Student: A histidine near the end of the target's last helix sits among the hydrophobic side chains of this site. The target is a PA2169 family four-helix-bundle protein from Flavobacteriaceae: MKYTEKISNKLNELLVKNYDAEKGYLNAAETAEDPAIKMFFKKRAIERGDFAKALRIEILRYGQIPEDGGTFKGAVHRNWTALRTLLASNDVEVVLKEAIRGEEESLKEYDEILKDRNMPPSIDIMLNNQRKAIQAAINSEKVHEVLVS

The starting design is a 79-residue minibinder: GKTLKEIILETLKAKKKEGLSSRKALKYLSRQVRKNIKGFLKKNTFLQFRFADSLVSDPEILKVLFGYDGDEISEFDDD

In silico complex, binder last:
Amino acid sequence: MKYTEKISNKLNELLVKNYDAEKGYLNAAETAEDPAIKMFFKKRAIERGDFAKALRIEILRYGQIPEDGGTFKGAVHRNWTALRTLLASNDVEVVLKEAIRGEEESLKEYDEILKDRNMPPSIDIMLNNQRKAIQAAINSEKVHEVLVS
Amino acid sequence: GKTLKEIILETLKAKKKEGLSSRKALKYLSRQVRKNIKGFLKKNTFLQFRFADSLVSDPEILKVLFGYDGDEISEFDDD
């Protein structure tokens, strides 16, 4: 497999995960009734969408085809669909715990891809910055989870 | 008198120095605030979320909770 295909395959894995997170957070924001909770999830959705945009640009720069923003059917159902259901039950603590679990899975996926010693430096910097932002989001979600419990 | 922010910082610093995790220090803070600001914070998820937003937006509080020193972002230490 060519180097450009190898790198782009890894970026596409993260691209799909970021699309899934964005959609999940948007659905949660739509379902939430409390304005502060809506805004919290909207901000997460925007950030994850921005990560997807940055990944898409790099895949294109490597002459490869980014995965479409369309459905990866199984992945959407697995990682983020519970947020909407849990919000319908009005248990904000449980919703935050599920969001934390999803973000921690993303962090693990970034860490796996960042093990690649052949990653171009500009991509390595971008992925580390996104990873840092995900860790900051986990920290923020945990503070919120503690204070609502 | 002390400001609310000064009380928050003193409380979190003291509990972290005692060896408590950030989770336990925040739980202690939450109990102290609820004792002294009855009704609003205890019974209102909106206010609880707004309070959490103010904590995570403050660099001094972030430093105490997560050790944000330079460009590194530390993991939130749980129990």

How is each binder mutation judged?

Tutor: Structures and outcomes are computed rather than measured, reflecting how a prediction rates each variant's interface.

Student: Explain what p.Asp78Glu does to binding.

Tutor: It leaves predicted binding about unchanged. This loop residue keeps its salt bridge to target Lys142, and the longer glutamate also leans on that lysine, to no clear benefit. The starting design remains the current lead.

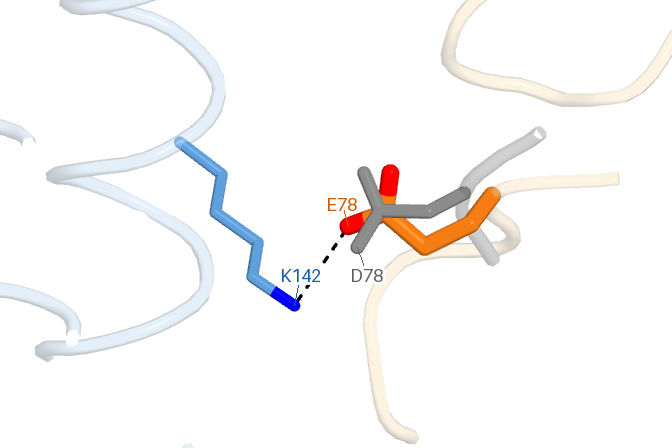
Binder p.Asp78Glu beside target Lys142, with the old side chain gray, the new one orange and the target blue. Throughout, dashed lines are the polar contacts of just the one model drawn; a bond that most other predictions lack is treated as absent in the text.

Student: Describe the change in predicted affinity from p.Ala52Phe.

Tutor: Predicted affinity falls sharply. The alanine, in helix 3, nestles against target Val143, His144 and Leu147, whereas the mutant cannot be placed reliably. There is probably no room for a ring.

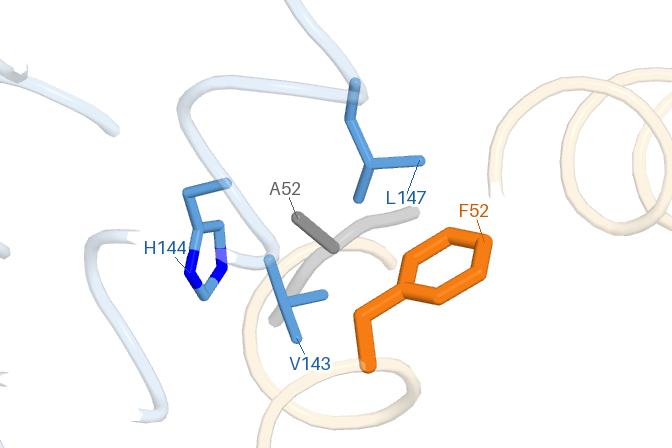
Binder p.Ala52Phe with target Val143, His144 and Leu147.

Student: Briefly: p.Leu55Ile, p.Ile73Thr and p.Asp78Glu together, and binding?

Tutor: No appreciable predicted effect. In helix 3, Ile55 rests on target Val143, where leucine only grazed Val143 and Leu147. In the loop, Thr73 keeps target Lys132 but lets go of Gln135 and Ala136, while Glu78 behaves as before. Gains and losses may cancel, and none of the mutations is kept.

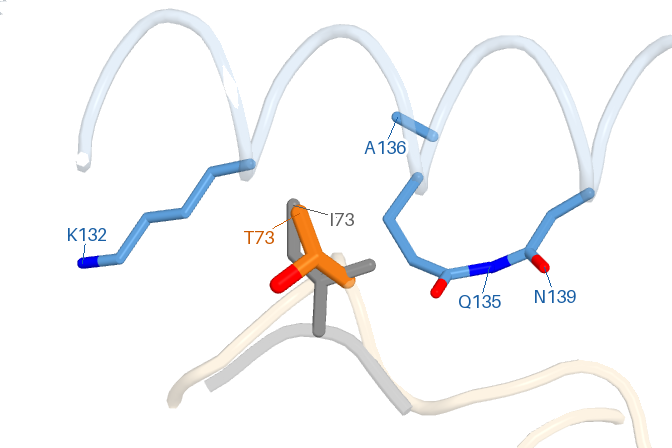
Binder p.Ile73Thr with target Lys132, Gln135, Ala136 and Asn139.

Student: Could you tell me how binding shifts, if at all, with p.Phe49Arg?

Tutor: It shifts downward in the prediction. From helix 3, phenylalanine covers target Ala36, Ile37, Phe40, Val92, Leu96, His144 and Val148. Arginine keeps only Phe40 and His144 of these, and hydrogen bonds to target Ser140 and His144. Other hydrogen bonds rearrange, with binder Asp53 losing its bond to the histidine. New polar contacts apparently cannot replace that hydrophobic coverage.

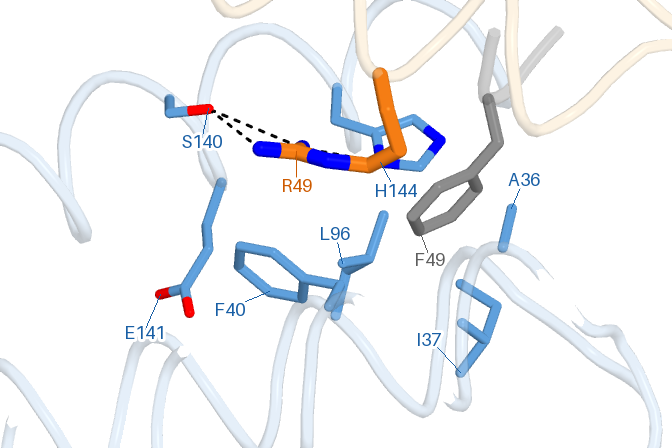
Binder p.Phe49Arg with target Ile37, Phe40, Leu96, Ser140 and His144.

Student: True or false: p.Phe46Tyr strengthens binding.

Tutor: False; predicted binding is essentially unchanged. This helix 3 ring still lies against target Asp34 and now reaches Ile37 too. The hydroxyl seems tolerated, but the current lead stays.

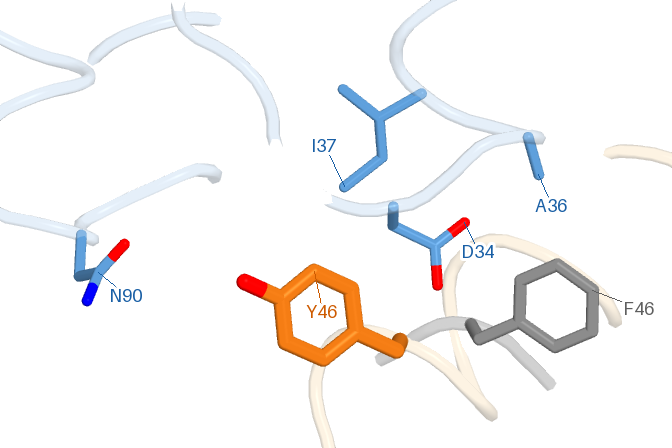
Binder p.Phe46Tyr with target Asp34, Ala36 and Ile37.

Student: What does p.Arg34Lys do to binding?

Tutor: It impairs predicted binding. Arginine, in helix 2, hydrogen bonds to the backbone of target Leu147 and Ser149, while lysine merely brushes Ser149. Both are positive, so arginine's reach and branched hydrogen-bonding group probably matter more than charge alone.

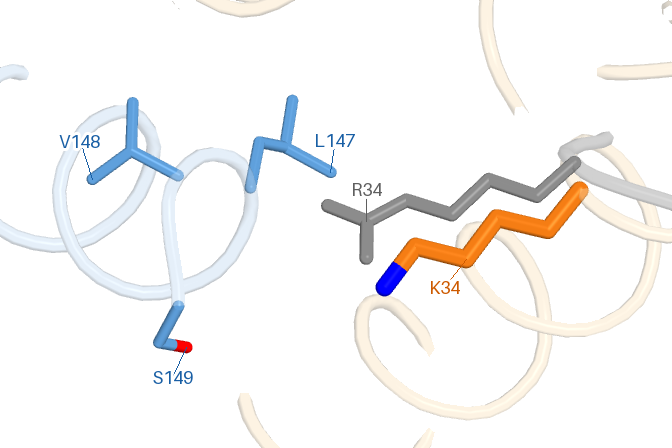
Binder p.Arg34Lys with target Leu147, Val148 and Ser149.

Student: Describe how predicted affinity responds to p.Phe49Tyr.

Tutor: Predicted affinity falls. Of the broad target patch under phenylalanine, tyrosine retains only Phe40 and His144, and binder Thr45 loses target Val92. Even a hydroxyl seems unwelcome on this mostly nonpolar surface.

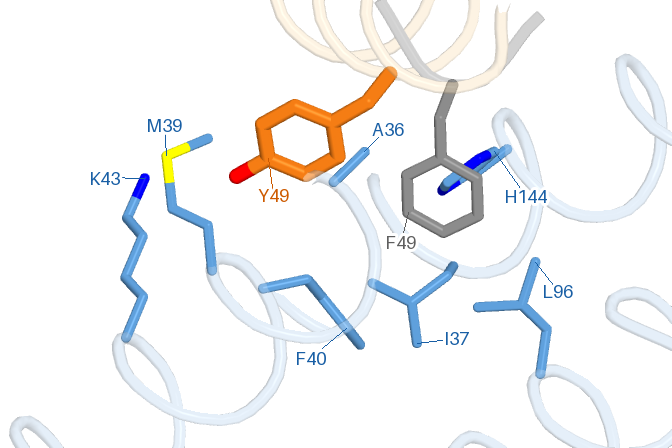
Binder p.Phe49Tyr with target Ala36, Ile37, Phe40, Leu96 and His144.

Student: In short: p.Gln48Pro and binding?

Tutor: It improves predicted binding, so Pro48 enters the current lead. Both residues touch target Val148, so the contacts don't explain the gain. A more compact side chain may sit better in this early part of helix 3.

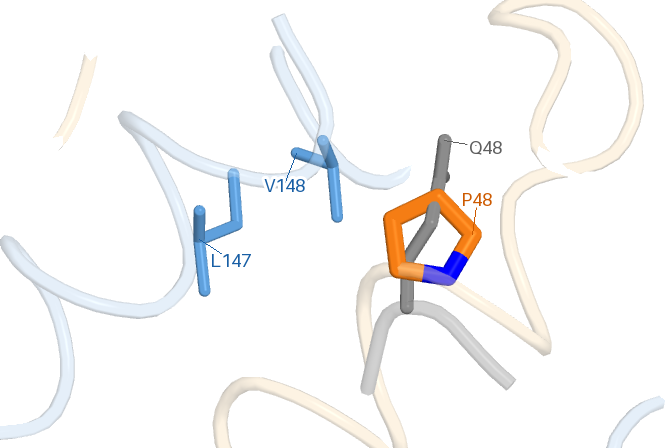
Binder p.Gln48Pro with target Leu147 and Val148.

Student: How does binding shift, if at all, with p.Val56Tyr?

Tutor: Modelled binding shifts downward. Valine, in helix 3, fits against target Ser140, Val143 and His144. Tyrosine gives up the histidine, reaches target Asn139 and hydrogen bonds to the backbone of Ala136, while binder Leu55 gains target Leu147. Despite those additions, the ring may be too bulky for a close fit.

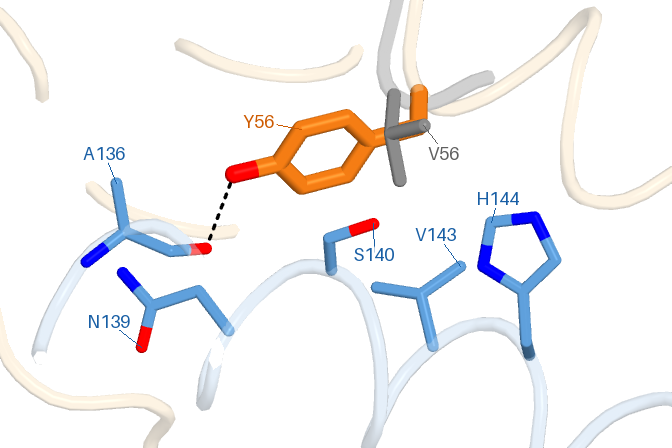
Binder p.Val56Tyr with target Ala136, Asn139, Ser140, Val143 and His144.

Student: True or false: p.Leu65Val strengthens binding.

Tutor: False; predicted binding gets weaker. Leucine, in helix 4, only skims target Val143, and valine makes no lasting contact. So small a loss explains little, though leucine might also support the binder's own fold.

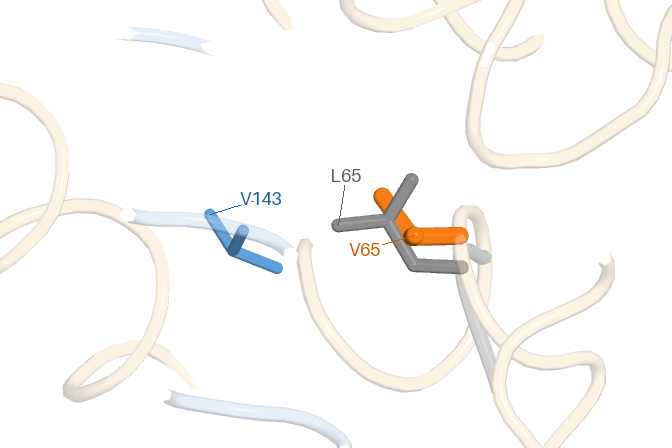
Binder p.Leu65Val with target Val143.

Student: Explain what a round combining p.Leu26Ile, p.Arg34Leu and p.Val56Leu does.

Tutor: It greatly impairs predicted binding. In helix 2, Ile26 extends from target Val143 to Val146 and Leu147, but Leu34 cannot make arginine's hydrogen bonds to the target's backbone. Leu56 loses target His144, and binder Ala52 loses target Leu147. The earlier lysine result makes the missing arginine a suspect, although this round cannot divide the blame.

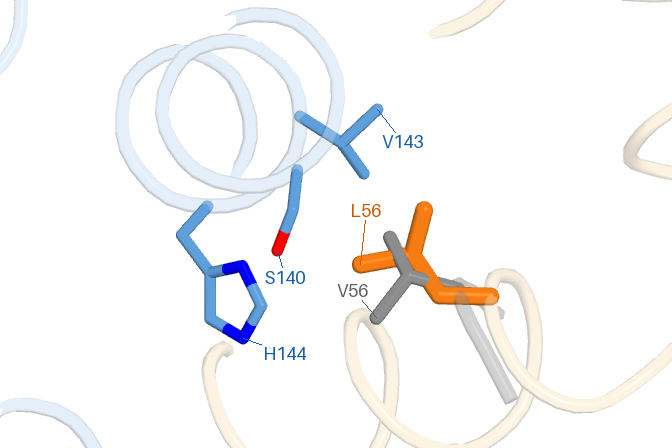
Binder p.Val56Leu with target Ser140, Val143 and His144.

Student: Describe what happens to predicted affinity with p.Ser74Glu.

Tutor: Predicted affinity holds steady, and serine stays. Either residue hydrogen bonds to target Asn139 through the loop's backbone, which is presumably why the side chain matters little.

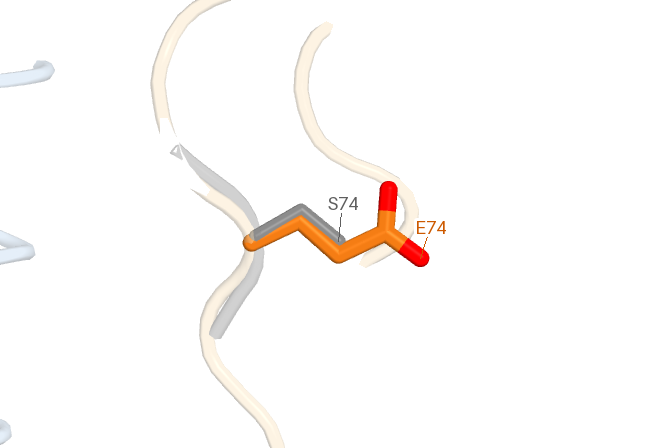
Binder p.Ser74Glu, with no target residue near enough to be drawn.

Student: Briefly: p.Lys27Trp, p.Phe51Tyr and p.Phe66Trp, and binding?

Tutor: Together they impair predicted binding. Each keeps its target partners: position 27 in helix 2 grazes Val146, position 51 in helix 3 meets Leu147, and position 66 in helix 4 covers Asn139 and Val143. However, binder Tyr68 loses its hydrogen bond to target Asn139. Added bulk may nudge neighbors aside, but no mutation can be singled out.

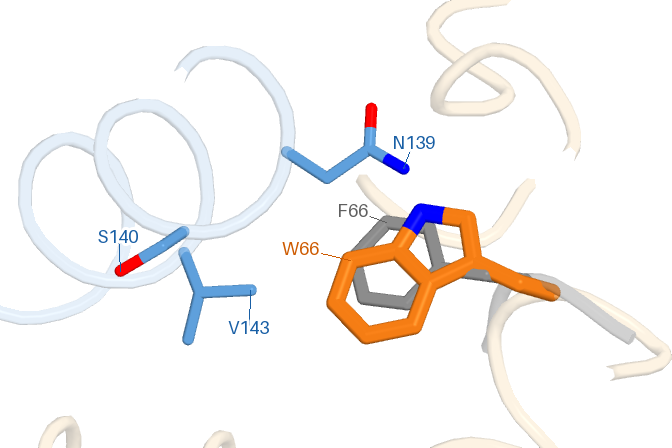
Binder p.Phe66Trp with target Asn139, Ser140 and Val143.

Student: Could you say whether binding shifts with p.Phe49Asp, p.Asp53Asn and p.Phe76Asp?

Tutor: It shifts far downward in the prediction. In the current lead, Phe49 covers the hydrophobic patch, Asp53 in helix 3 hydrogen bonds to target His144, and loop residue Phe76 lies on target Lys142 and Val143. The mutant has no trustworthy bound arrangement to compare. Putting charges where rings met nonpolar surface is a plausible cause, though the effects are not separated.

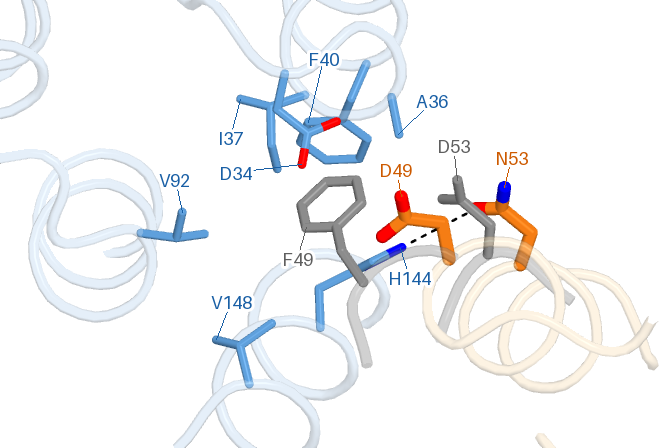
Binder p.Phe49Asp and p.Asp53Asn with target Ile37, Phe40, Val92 and His144.

Student: True or false: p.Pro48Thr strengthens binding.

Tutor: True, predicted binding improves, and Thr48 replaces proline in the current lead. It keeps target Val148 and adds Leu147. Binder Leu26 gains target Val146 and Leu147, and binder Lys27 hydrogen bonds to the backbone of target Ser149. Meanwhile, binder Phe46 and Arg50 lose their contacts around target Asp34, including a salt bridge. This compact residue may let the binder settle toward the target's C-terminal end.

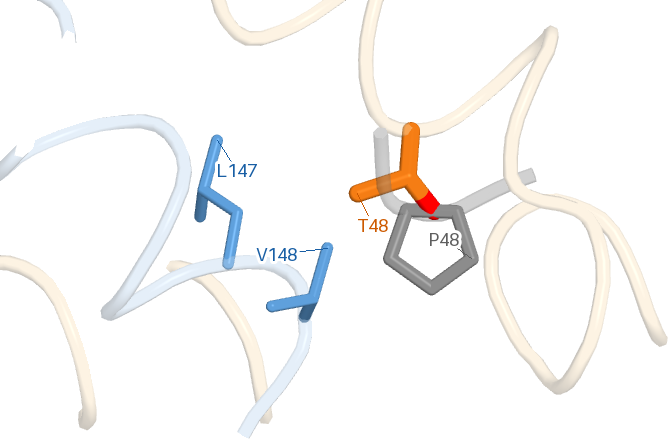
Binder p.Pro48Thr with target Leu147 and Val148.

Student: Explain what p.Leu41Thr, p.Thr45Ile and p.Asp78Glu do together.

Tutor: They enhance predicted binding, and all join the current lead. Loop position 41 has no lasting target contact either way. Ile45, in helix 3, meets target Asp34 and Ile37 as threonine did. Glu78 just reaches target Lys142, which aspartate no longer held. Elsewhere, binder Lys42 gains contact and a hydrogen bond with target Ser149, binder Thr48 loses target Val148, and binder Arg23 nears the like-charged target Lys97. Isoleucine may suit its nonpolar neighbor better, but the credit belongs to the combination.

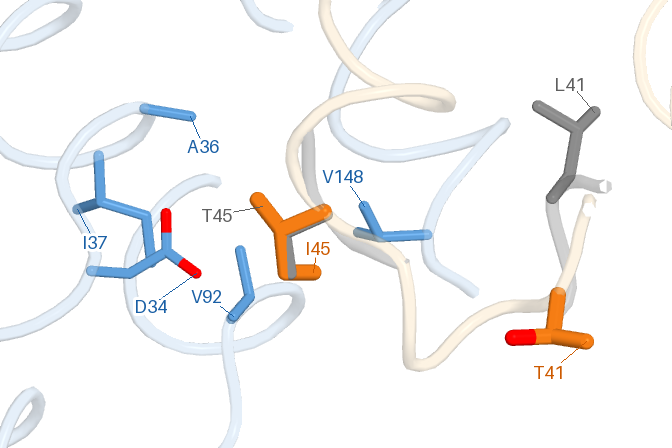
Binder p.Thr45Ile and p.Leu41Thr with target Asp34, Ile37, Val92 and Val148.

Student: Describe the change in predicted affinity from p.Leu26Val, p.Val56Tyr and p.Phe76Ala.

Tutor: Predicted affinity falls steeply. Val26 and Tyr56 both lose target Val143, although tyrosine again reaches target Ala136 and Asn139. Ala76 gives up the ring's contacts with target Lys142 and Val146. The tyrosine was unfavorable alone, and trimming the other hydrophobic side chains probably adds to the cost.

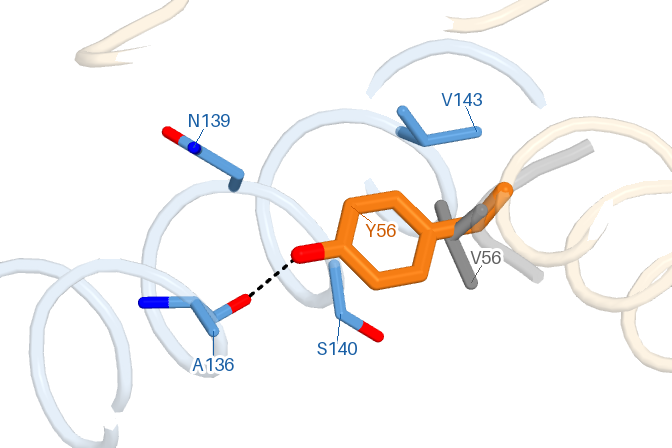
Binder p.Val56Tyr with target Ala136, Asn139, Ser140 and Val143.

Student: Which design is best overall?

Tutor: The one carrying p.Leu41Thr, p.Thr45Ile, p.Gln48Thr and p.Asp78Glu. It is predicted to bind far better than the start, with a confidently modelled interface: GKTLKEIILETLKAKKKEGLSSRKALKYLSRQVRKNIKGFTKKNIFLTFRFADSLVSDPEILKVLFGYDGDEISEFDED

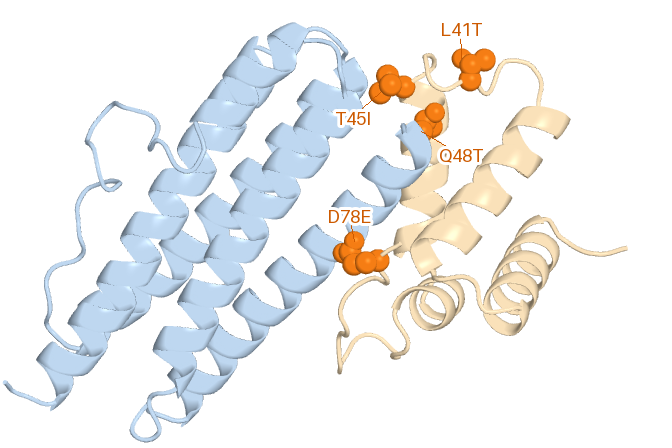
The final complex, with the target pale blue, the binder pale orange and side chains that differ from the start as orange spheres.

Student: What does this target want from a binder?

Tutor: The predictions favor a close hydrophobic fit edged with hydrogen bonds. On the binder, that means phenylalanine at 49 for the patch around target Phe40 and His144, small alanine at 52 and compact valine at 56. Threonine is preferred at 48, then proline, then glutamine. Binder Leu26, Phe51, Phe66 and Phe76 line the target's last helix, and binder Asp53 hydrogen bonds to its histidine, though these are varied only in combinations. Arginine is favored at 34 for bonding to the target's terminal backbone, joined in the best design by binder Lys27 and Lys42.

The predictions disfavor charge or a hydroxyl at 49, large rings at 52 or 56, and shorter side chains at 34 or 65. Binder positions 46, 74 and 78 appear more forgiving of the substitutions tried.